# Tuning a nanobody against a tRNA deaminase

The target was tRNA(adenine(34)) deaminase from Haloarcula vallismortis: MPMLDFDEFDHEAHMRRAFELAETAVDRGDRPFGSVLVRDDEVVMEASNRVLTESDVRRHPELHLAYRAKREFEPDERAEVAMYTSTEPCPMCAGGLRYAGLGRVVYSVSNDEVSDFSGHEEPVRSGDILDGITEVVGPICQEEGLAIHADFDW

The starting binder was this nanobody: QVQLVESGGGLVQAGGSLRLSCTASGYTVEDMIMAWYRQAPGKERELVAAIMRTGVAVYADSVKGRFTISRDNTKNTVSLQMDSLKPEDTAVYYCNAKLAYYSLGIVEQFWGQGTQVTVSS

Backbone model:
């Protein structure tokens, strides 16, 4: 059965869904991070950040979705999945994604850019951790993603 | 310590324009996130526009297409050009700077004293 190539997906629509999830996290009392998994141009999983409200460092949406994807999809299926995430995965999440073997991760706001809001420097790039495993693409919808962080009271 | 001084506020008729200016001292605007916030009576302070260290600008939905933030590194200033003003834009406008201290994992914020913008209908 033919599937769409990743480049044929509606990247902006999927990223905007990730932004909605980031806003949902803020409304709940968490930091503004959201992610979706997309296969054949359809969203198959979603998560928003729940780290603060669940008191659980593992509840970054990227790591949560990497964990769920590994449980629910076979390796061949995961290779056909792209993640769209409002913020570039941190090293913890990129480590988890490395074992999930997704085909692509697409981000809006880089770790360098988030560092200017949080003060927390992140010199380790997700592309270095995921090299040879998952293609890392970004930024897309950068101004929209940055506006979420600029509007958030860090 | 960073100090921020705003100017350019005033009274203007709806549909008019104003240009706000914020001059920083004590640090370089290029190395900070510079922003304009506003606070209308009875409302919380809200972001209007920000300009990243990279020069990328972001705007609140309510002002997109009407307001433009810009930075002049030689004068160490950030400006907000406000066009097509509406009565709803009436507020005190504050200049804000965010300076990250990466080795400490903190961000320090600095605020101007504010400048009044009043848009009459």
């Amino acid at each position: 059965m033919p599937m769409l190539d990743f480049d044929e997906f509606d990247h902006e629509a999927h990223m905007r869904r990730a932004f909605e999830l980031a806003e949902t996290a803020v409304d709940r009392g968490d930091r503004p991070f959201g992610s979706v998994l997309v296969r054949d141009d359809e969203v198959v999983m979603e998560a928003s950040n729940r780290v603060l409200t669940e008191s659980d460092v593992r509840r970054h949406p990227e790591l949560h979705l990497a964990y769920r994807a590994k449980r629910e999809f076979e390796p061949d299926e995961r290779a056909e999945v792209a993640m769209y995430t409002s913020t570039e995965p941190c090293p913890m999440c990129a480590g988890g994604l490395r074992y999930a073997g997704l085909g692509r991760v697409v981000y809006s706001v880089s770790n360098d850019e988030v560092s200017d809001f949080s003060g927390h420097e992140e010199p380790v790039r997700s592309g270095d951790i995921l090299d040879g495993i998952t293609e890392v693409v970004g930024p897309i919808c950068q101004e929209e993603g940055l506006a979420i962080h600029a509007d958030f009271d860090w | 310590q960073v100090q921020l001084v705003e100017s350019g506020g005033g009274l203007v008729q709806a549909g008019g324009s104003l240009r706000l200016s914020c001059t920083a001292s004590g640090y370089t605007v290029e190395d900070m996130i510079m922003a304009w916030y506003r606070q209308a009576p009875g409302k919380e302070r809200e972001l209007v526009a920000a300009i990243m260290r990279t020069g990328v600008a972001v705007y609140a939905d309510s002002v997109k297409g009407r307001f433009t933030i810009s930075r002049d590194n030689t004068k160490n200033t950030v400006s907000l050009q406000m066009d097509s003003l509406k009565p709803e834009d009436t507020a005190v406008y504050y200049c804000n700077a965010k300076l990250a201290y990466y080795s400490l994992g903190i961000v320090e914020q600095f605020w101007g004293q504010g400048t009044q913008v009043t848009v009459s209908s």

The site lay along two stretches of the target, Asp112 to Glu121 and Gln142 to Trp154, each running from helix into loop and rich in acidic residues. The binder's Ile33, Met52 and Val107 gathered around the target's Phe117, while its Met52, Val56 and Val58 covered the target's Leu146. Numbering is sequential along each chain and follows no antibody scheme.

A script chose the mutations, and each candidate was compared with the best design so far, which we will call the baseline. Every structure and outcome here was computed, with nothing measured in a lab.

## 1. Tyr101Asp

We begin in CDR3, where Tyr101Asp was compared with the starting baseline and its predicted binding judged far worse. The tyrosine had only grazed the target's Gly119, yet the variant could not be placed reliably on the target. So slight a contact does not explain the loss, although a new negative charge may have been unwelcome near this acidic surface.

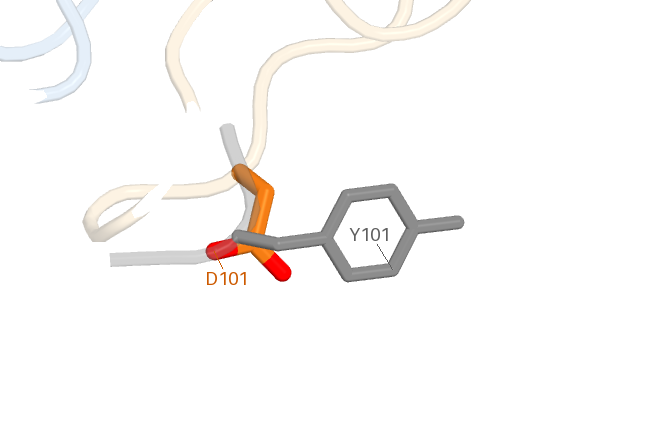
Tyr101Asp is shown with the old side chain gray and the new one orange; target residues, blue in other close-ups, are too distant to be drawn. The close-ups each come from a single predicted structure, whose polar contacts are dashed; a bond that most other predictions lack is treated as absent in the text.

## 2. Val107Arg

Against the baseline, the modelled hold of Val107Arg was far looser. This CDR3 valine had rested against the target's Phe117 and Ser118, and with arginine no dependable binding arrangement emerged. A long, charged side chain probably fitted poorly where a compact, nonpolar one had met the aromatic ring.

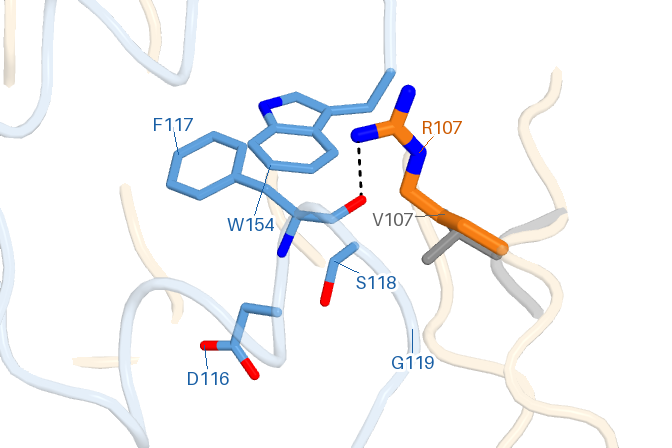
Val107Arg is shown with the target's Asp116, Phe117, Ser118, Gly119 and Trp154.

## 3. Val58Ala

Carrying Val58Ala, the nanobody was predicted to bind much more weakly than the baseline. Val58, in CDR2, had lain against the target's Glu143, Leu146 and Ala147. Trimming it left the complex uncertain, which suggests that alanine was too small to cover this face of the helix.

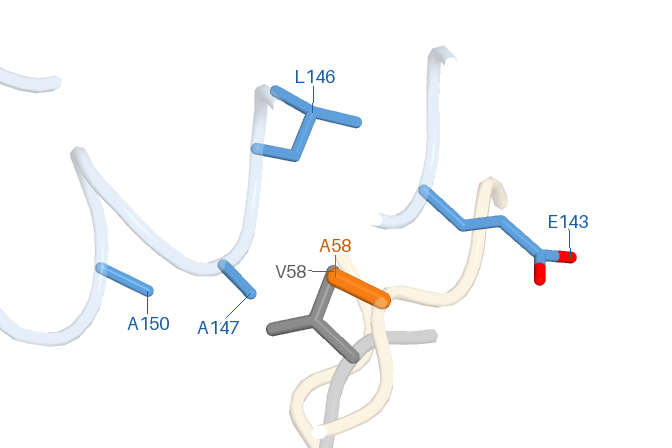
Val58Ala appears beside the target's Glu143, Leu146, Ala147 and Ala150.

## 4. Val58Lys

At the same position, Val58Lys was weighed against the baseline, and its computed binding was far worse. Lysine might in principle have paired with the target's Glu143, but no convincing complex formed. Taken with the alanine result, this points to a need for valine's compact, nonpolar bulk against the target's Leu146 and Ala147.

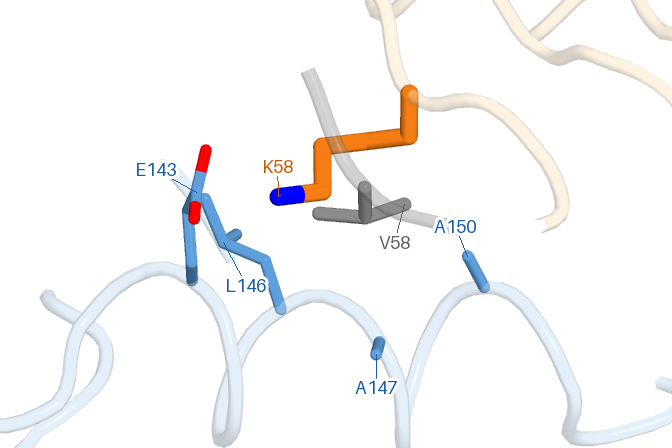
Val58Lys is drawn with the target's Glu143, Leu146, Ala147 and Ala150.

## 5. Met52Ser/Tyr102Trp

The predicted grip of Met52Ser/Tyr102Trp was much looser than the baseline's. Met52 in CDR2 had spanned the target's Phe117 and Leu146, while Tyr102 in CDR3 had touched the target's Ser115 and Glu121 and hydrogen-bonded to its Asp116. The variant had no trustworthy placement. Serine offers less nonpolar surface and tryptophan lacks tyrosine's hydroxyl, so either or both could have been responsible.

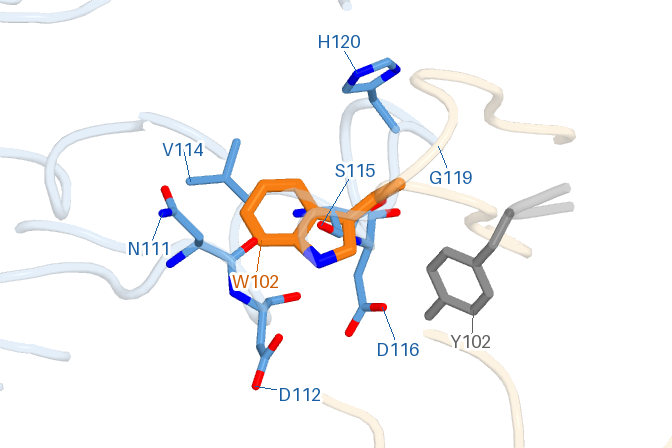
Tyr102Trp, laid onto the earlier design's pose, is shown with target residues including Asp112, Ser115 and Asp116.

## 6. Gly105Met/Ile106Leu

With Gly105Met/Ile106Leu in CDR3, the nanobody was expected to be a weaker binder than the baseline. The original pair had brushed the target's Ser118 to His120 stretch. Afterwards, Met105 settled against the target's His120 and Leu106 only skimmed its Gly119. Closer contact was therefore no guarantee of improvement. Losing glycine's flexibility may have mattered, but the two effects could not be separated.

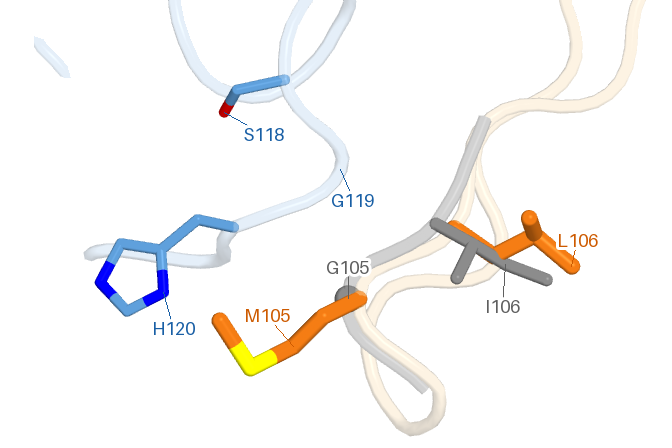
Gly105Met/Ile106Leu is shown beside the target's Ser118, Gly119 and His120.

## 7. Ala50Asn

Ala50Asn was assessed against the baseline, and its modelled binding came out worse. This CDR2 alanine had lightly touched the target's Ala150, and asparagine added only a glancing contact with the target's Phe117. Meanwhile, the binder's Val58 lost its packing against the target's Glu143. A larger, polar group may have nudged the neighboring interface out of place.

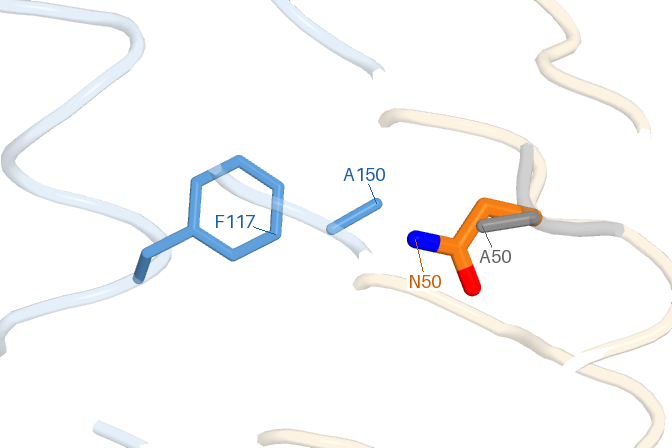
Ala50Asn appears with the target's Phe117 and Ala150.

## 8. Thr54Asp

Relative to the baseline, Thr54Asp had a looser predicted hold. The threonine, in CDR2, had made no lasting contact with the target, but aspartate put a negative charge close to the target's Glu113. Repulsion was the likely cost, a reminder that charge can matter even at a position with no packing role.

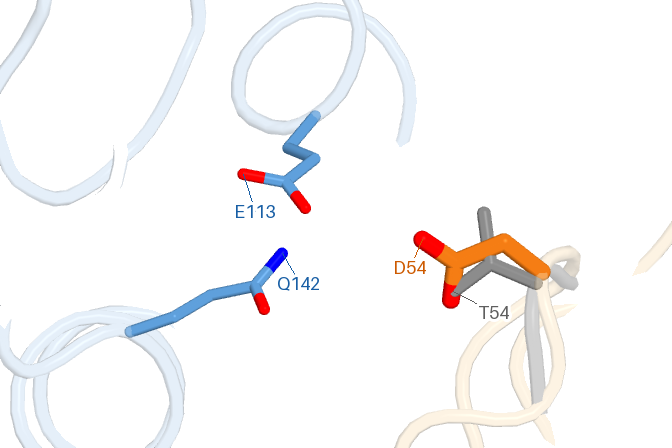
Thr54Asp is drawn with the target's Glu113 and Gln142.

## 9. Gly105Asp

Carrying Gly105Asp, the nanobody was computed to bind far more weakly than the baseline. Glycine's faint contacts with the target's Ser118, Gly119 and His120 gave way to an unresolved complex. Both candidates that replaced this glycine lost ground, so the loop may have needed its small size or backbone freedom, with negative charge perhaps an added burden.

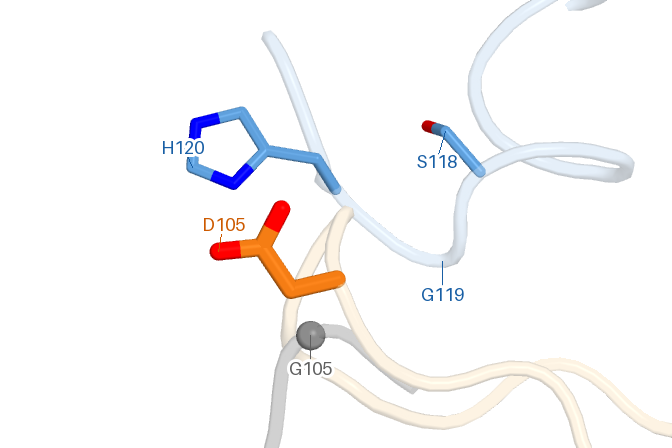
Gly105Asp, laid onto the earlier design's pose, is shown with the target's Ser118, Gly119 and His120.

## 10. Val56Ile

When Val56Ile was set against the baseline, its predicted binding was judged far worse. The CDR2 valine had leaned on the target's Leu146, and with isoleucine the binder found no reliable position. That was a large effect for one extra methylene group. A tight fit is plausible, though the contacts alone do not establish it.

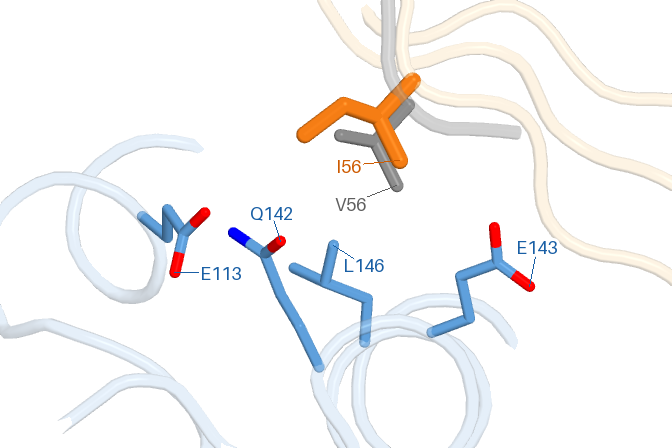
Val56Ile appears with the target's Glu113, Gln142, Glu143 and Leu146.

## 11. Met52Leu

The modelled hold of Met52Leu was looser than the baseline's. Leucine met the target's Phe117 and Leu146 just as methionine had, so no lost partner explains the result. Perhaps the flexible, unbranched methionine followed the shape of this hydrophobic patch more closely.

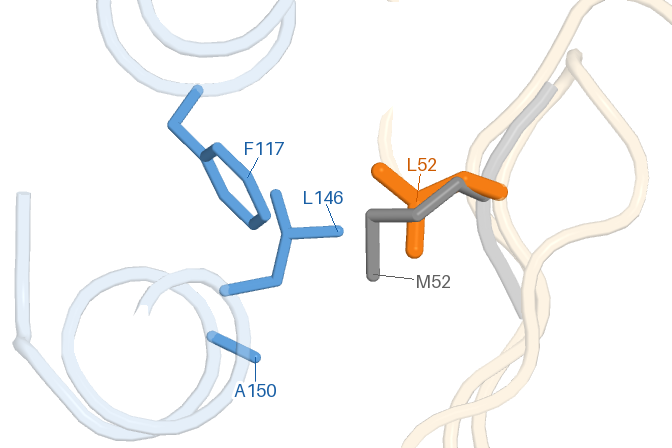
Met52Leu is shown with the target's Phe117, Leu146 and Ala150.

## 12. Arg53Tyr

With Arg53Tyr, the nanobody was expected to be a much weaker binder than the baseline. Arg53 in CDR2 had lain against the target's Asp116 and formed a salt bridge with it. The tyrosine variant could not be positioned with any certainty, probably because a neutral ring could not replace that charge pairing.

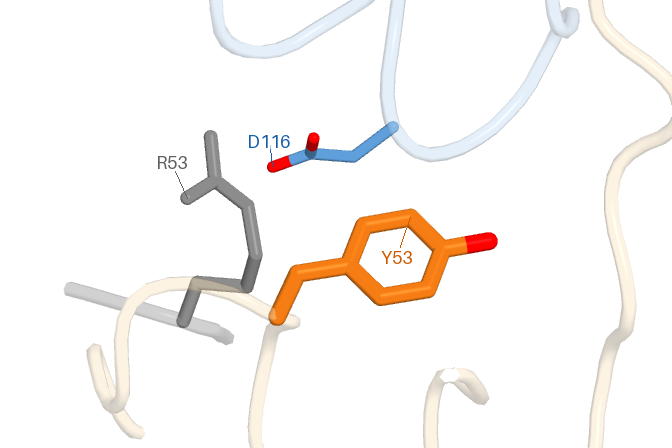
Arg53Tyr is drawn beside the target's Asp116.

## 13. Ile33Val

Ile33Val was compared with the baseline, and its predicted binding was judged about equivalent. At this CDR1 position, valine kept isoleucine's contacts with the target's Asp116 and Phe117, so the extra carbon apparently contributed little. With no clear gain, the baseline kept Ile33.

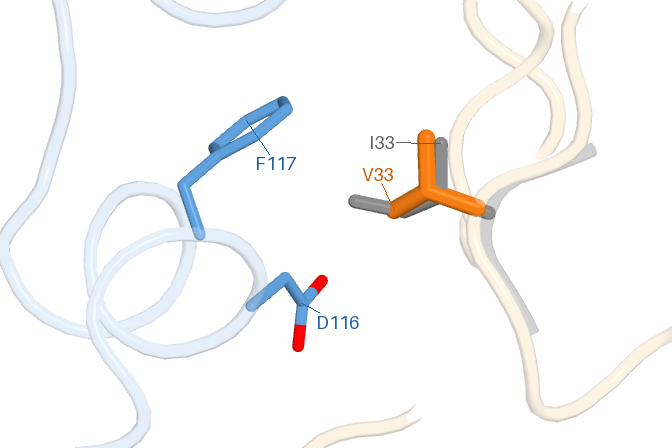
Ile33Val appears with the target's Asp116 and Phe117.

## 14. Ile33Tyr/Val107Ser

Against the baseline, the computed grip of Ile33Tyr/Val107Ser was far looser. Both original residues had pressed against the target's Phe117, and the variant yielded no credible arrangement. Tyrosine may have crowded that ring, or serine may have left it poorly covered, but neither mutation was tested alone.

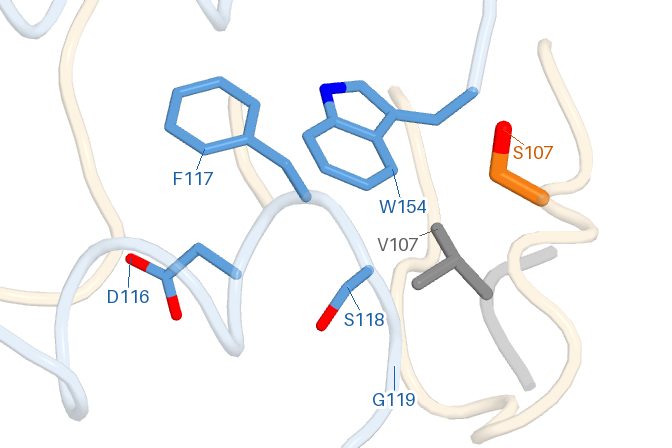
Val107Ser is shown with the target's Asp116, Phe117, Ser118, Gly119 and Trp154.

## 15. Gln109Arg

Carrying Gln109Arg, the nanobody was predicted to bind more strongly than the baseline. The CDR3 glutamine had had no consistent partner on the target. Arginine formed a salt bridge with the target's Asp153 and a hydrogen bond to the backbone of its Trp154. Length and positive charge apparently brought the end of the target chain within reach, and this candidate became the baseline.

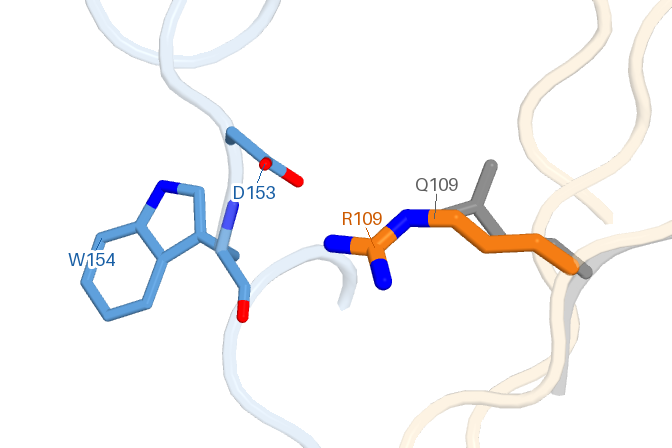
Gln109Arg is drawn with the target's Asp153 and Trp154.

## 16. Thr54Ser/Lys98Arg

Thr54Ser/Lys98Arg was weighed against the baseline containing Arg109, and its modelled binding was judged better. Position 54 made no stable target contact before or after. Lys98 in CDR3 had made none either, but Arg98 lay against the target's Phe117 and Ala150 and hydrogen-bonded to that alanine's backbone. Arginine's flat guanidinium group suits both roles, although no candidate isolated its contribution. Both mutations were carried forward.

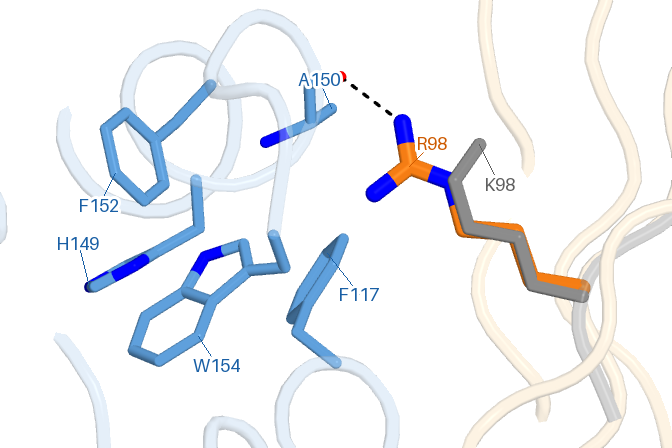
Lys98Arg appears with the target's Phe117, His149, Ala150, Phe152 and Trp154.

## 17. Tyr102Arg

Judged against that updated baseline, Tyr102Arg had a firmer predicted hold. Tyrosine had touched the target's Ser115, Gly119 and Glu121 and hydrogen-bonded to its Asp116. Arginine kept the Ser115 and Glu121 contacts, formed salt bridges with the target's Asp112 and Asp116, and hydrogen-bonded to the Asp112 backbone.

Nearby, the binder's Arg53 gained a salt bridge to the target's Asp112, and the binder's Ala100 came to rest on the target's Asp116. A positive charge seemed to suit this acidic helix better than a neutral ring, and the mutation was kept.

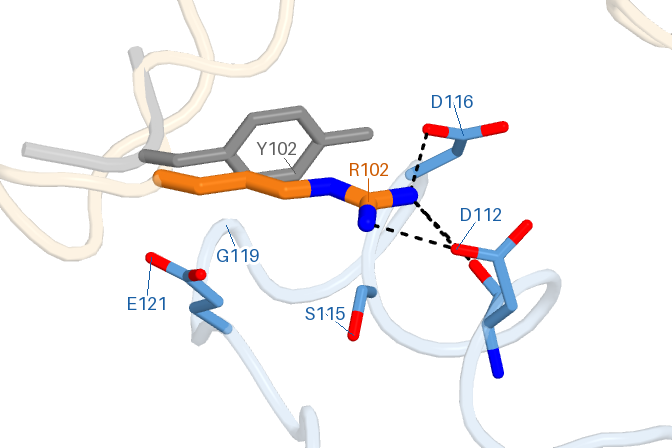
Tyr102Arg is shown with the target's Asp112, Ser115, Asp116, Gly119 and Glu121.

## The resulting design and its interface

The best design overall carried Thr54Ser/Lys98Arg/Tyr102Arg/Gln109Arg. It was predicted to bind far better than the starting nanobody, and its interface was modelled with confidence.

Its sequence was: QVQLVESGGGLVQAGGSLRLSCTASGYTVEDMIMAWYRQAPGKERELVAAIMRSGVAVYADSVKGRFTISRDNTKNTVSLQMDSLKPEDTAVYYCNARLAYRSLGIVERFWGQGTQVTVSS

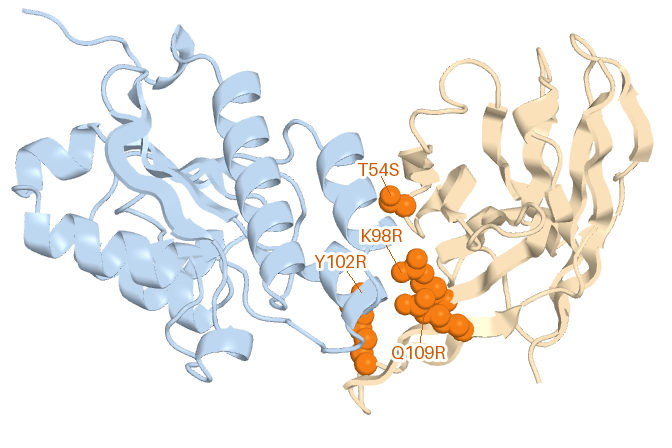
The whole final complex is shown with the target pale blue, the binder pale orange and the side chains that differ from the start as orange spheres.

So what did this target want from a binder? First, the predictions favored closely fitted nonpolar side chains around the target's Phe117, Ser118 and Leu146. On the binder, that meant methionine at 52, valine at 56, 58 and 107, and isoleucine or valine at 33. Even conservative swaps at 52 and 56 were costly.

Second, they favored arginine where it could reach the surrounding acids: binder positions 53 and 102 for the target's Asp112 and Asp116, and binder position 109 for the target's Asp153. The binder's Arg98 added packing and a backbone hydrogen bond, though its apparent benefit was seen only alongside Ser54.

Finally, the predictions argued against aspartate at binder positions 54, 101 and 105, against asparagine at 50, and probably against replacing Gly105 at all. Nor was positive charge welcome everywhere, as binder positions 58 and 107 showed. The favored design kept its compact hydrophobic contacts and placed its new charges within reach of the target's aspartates.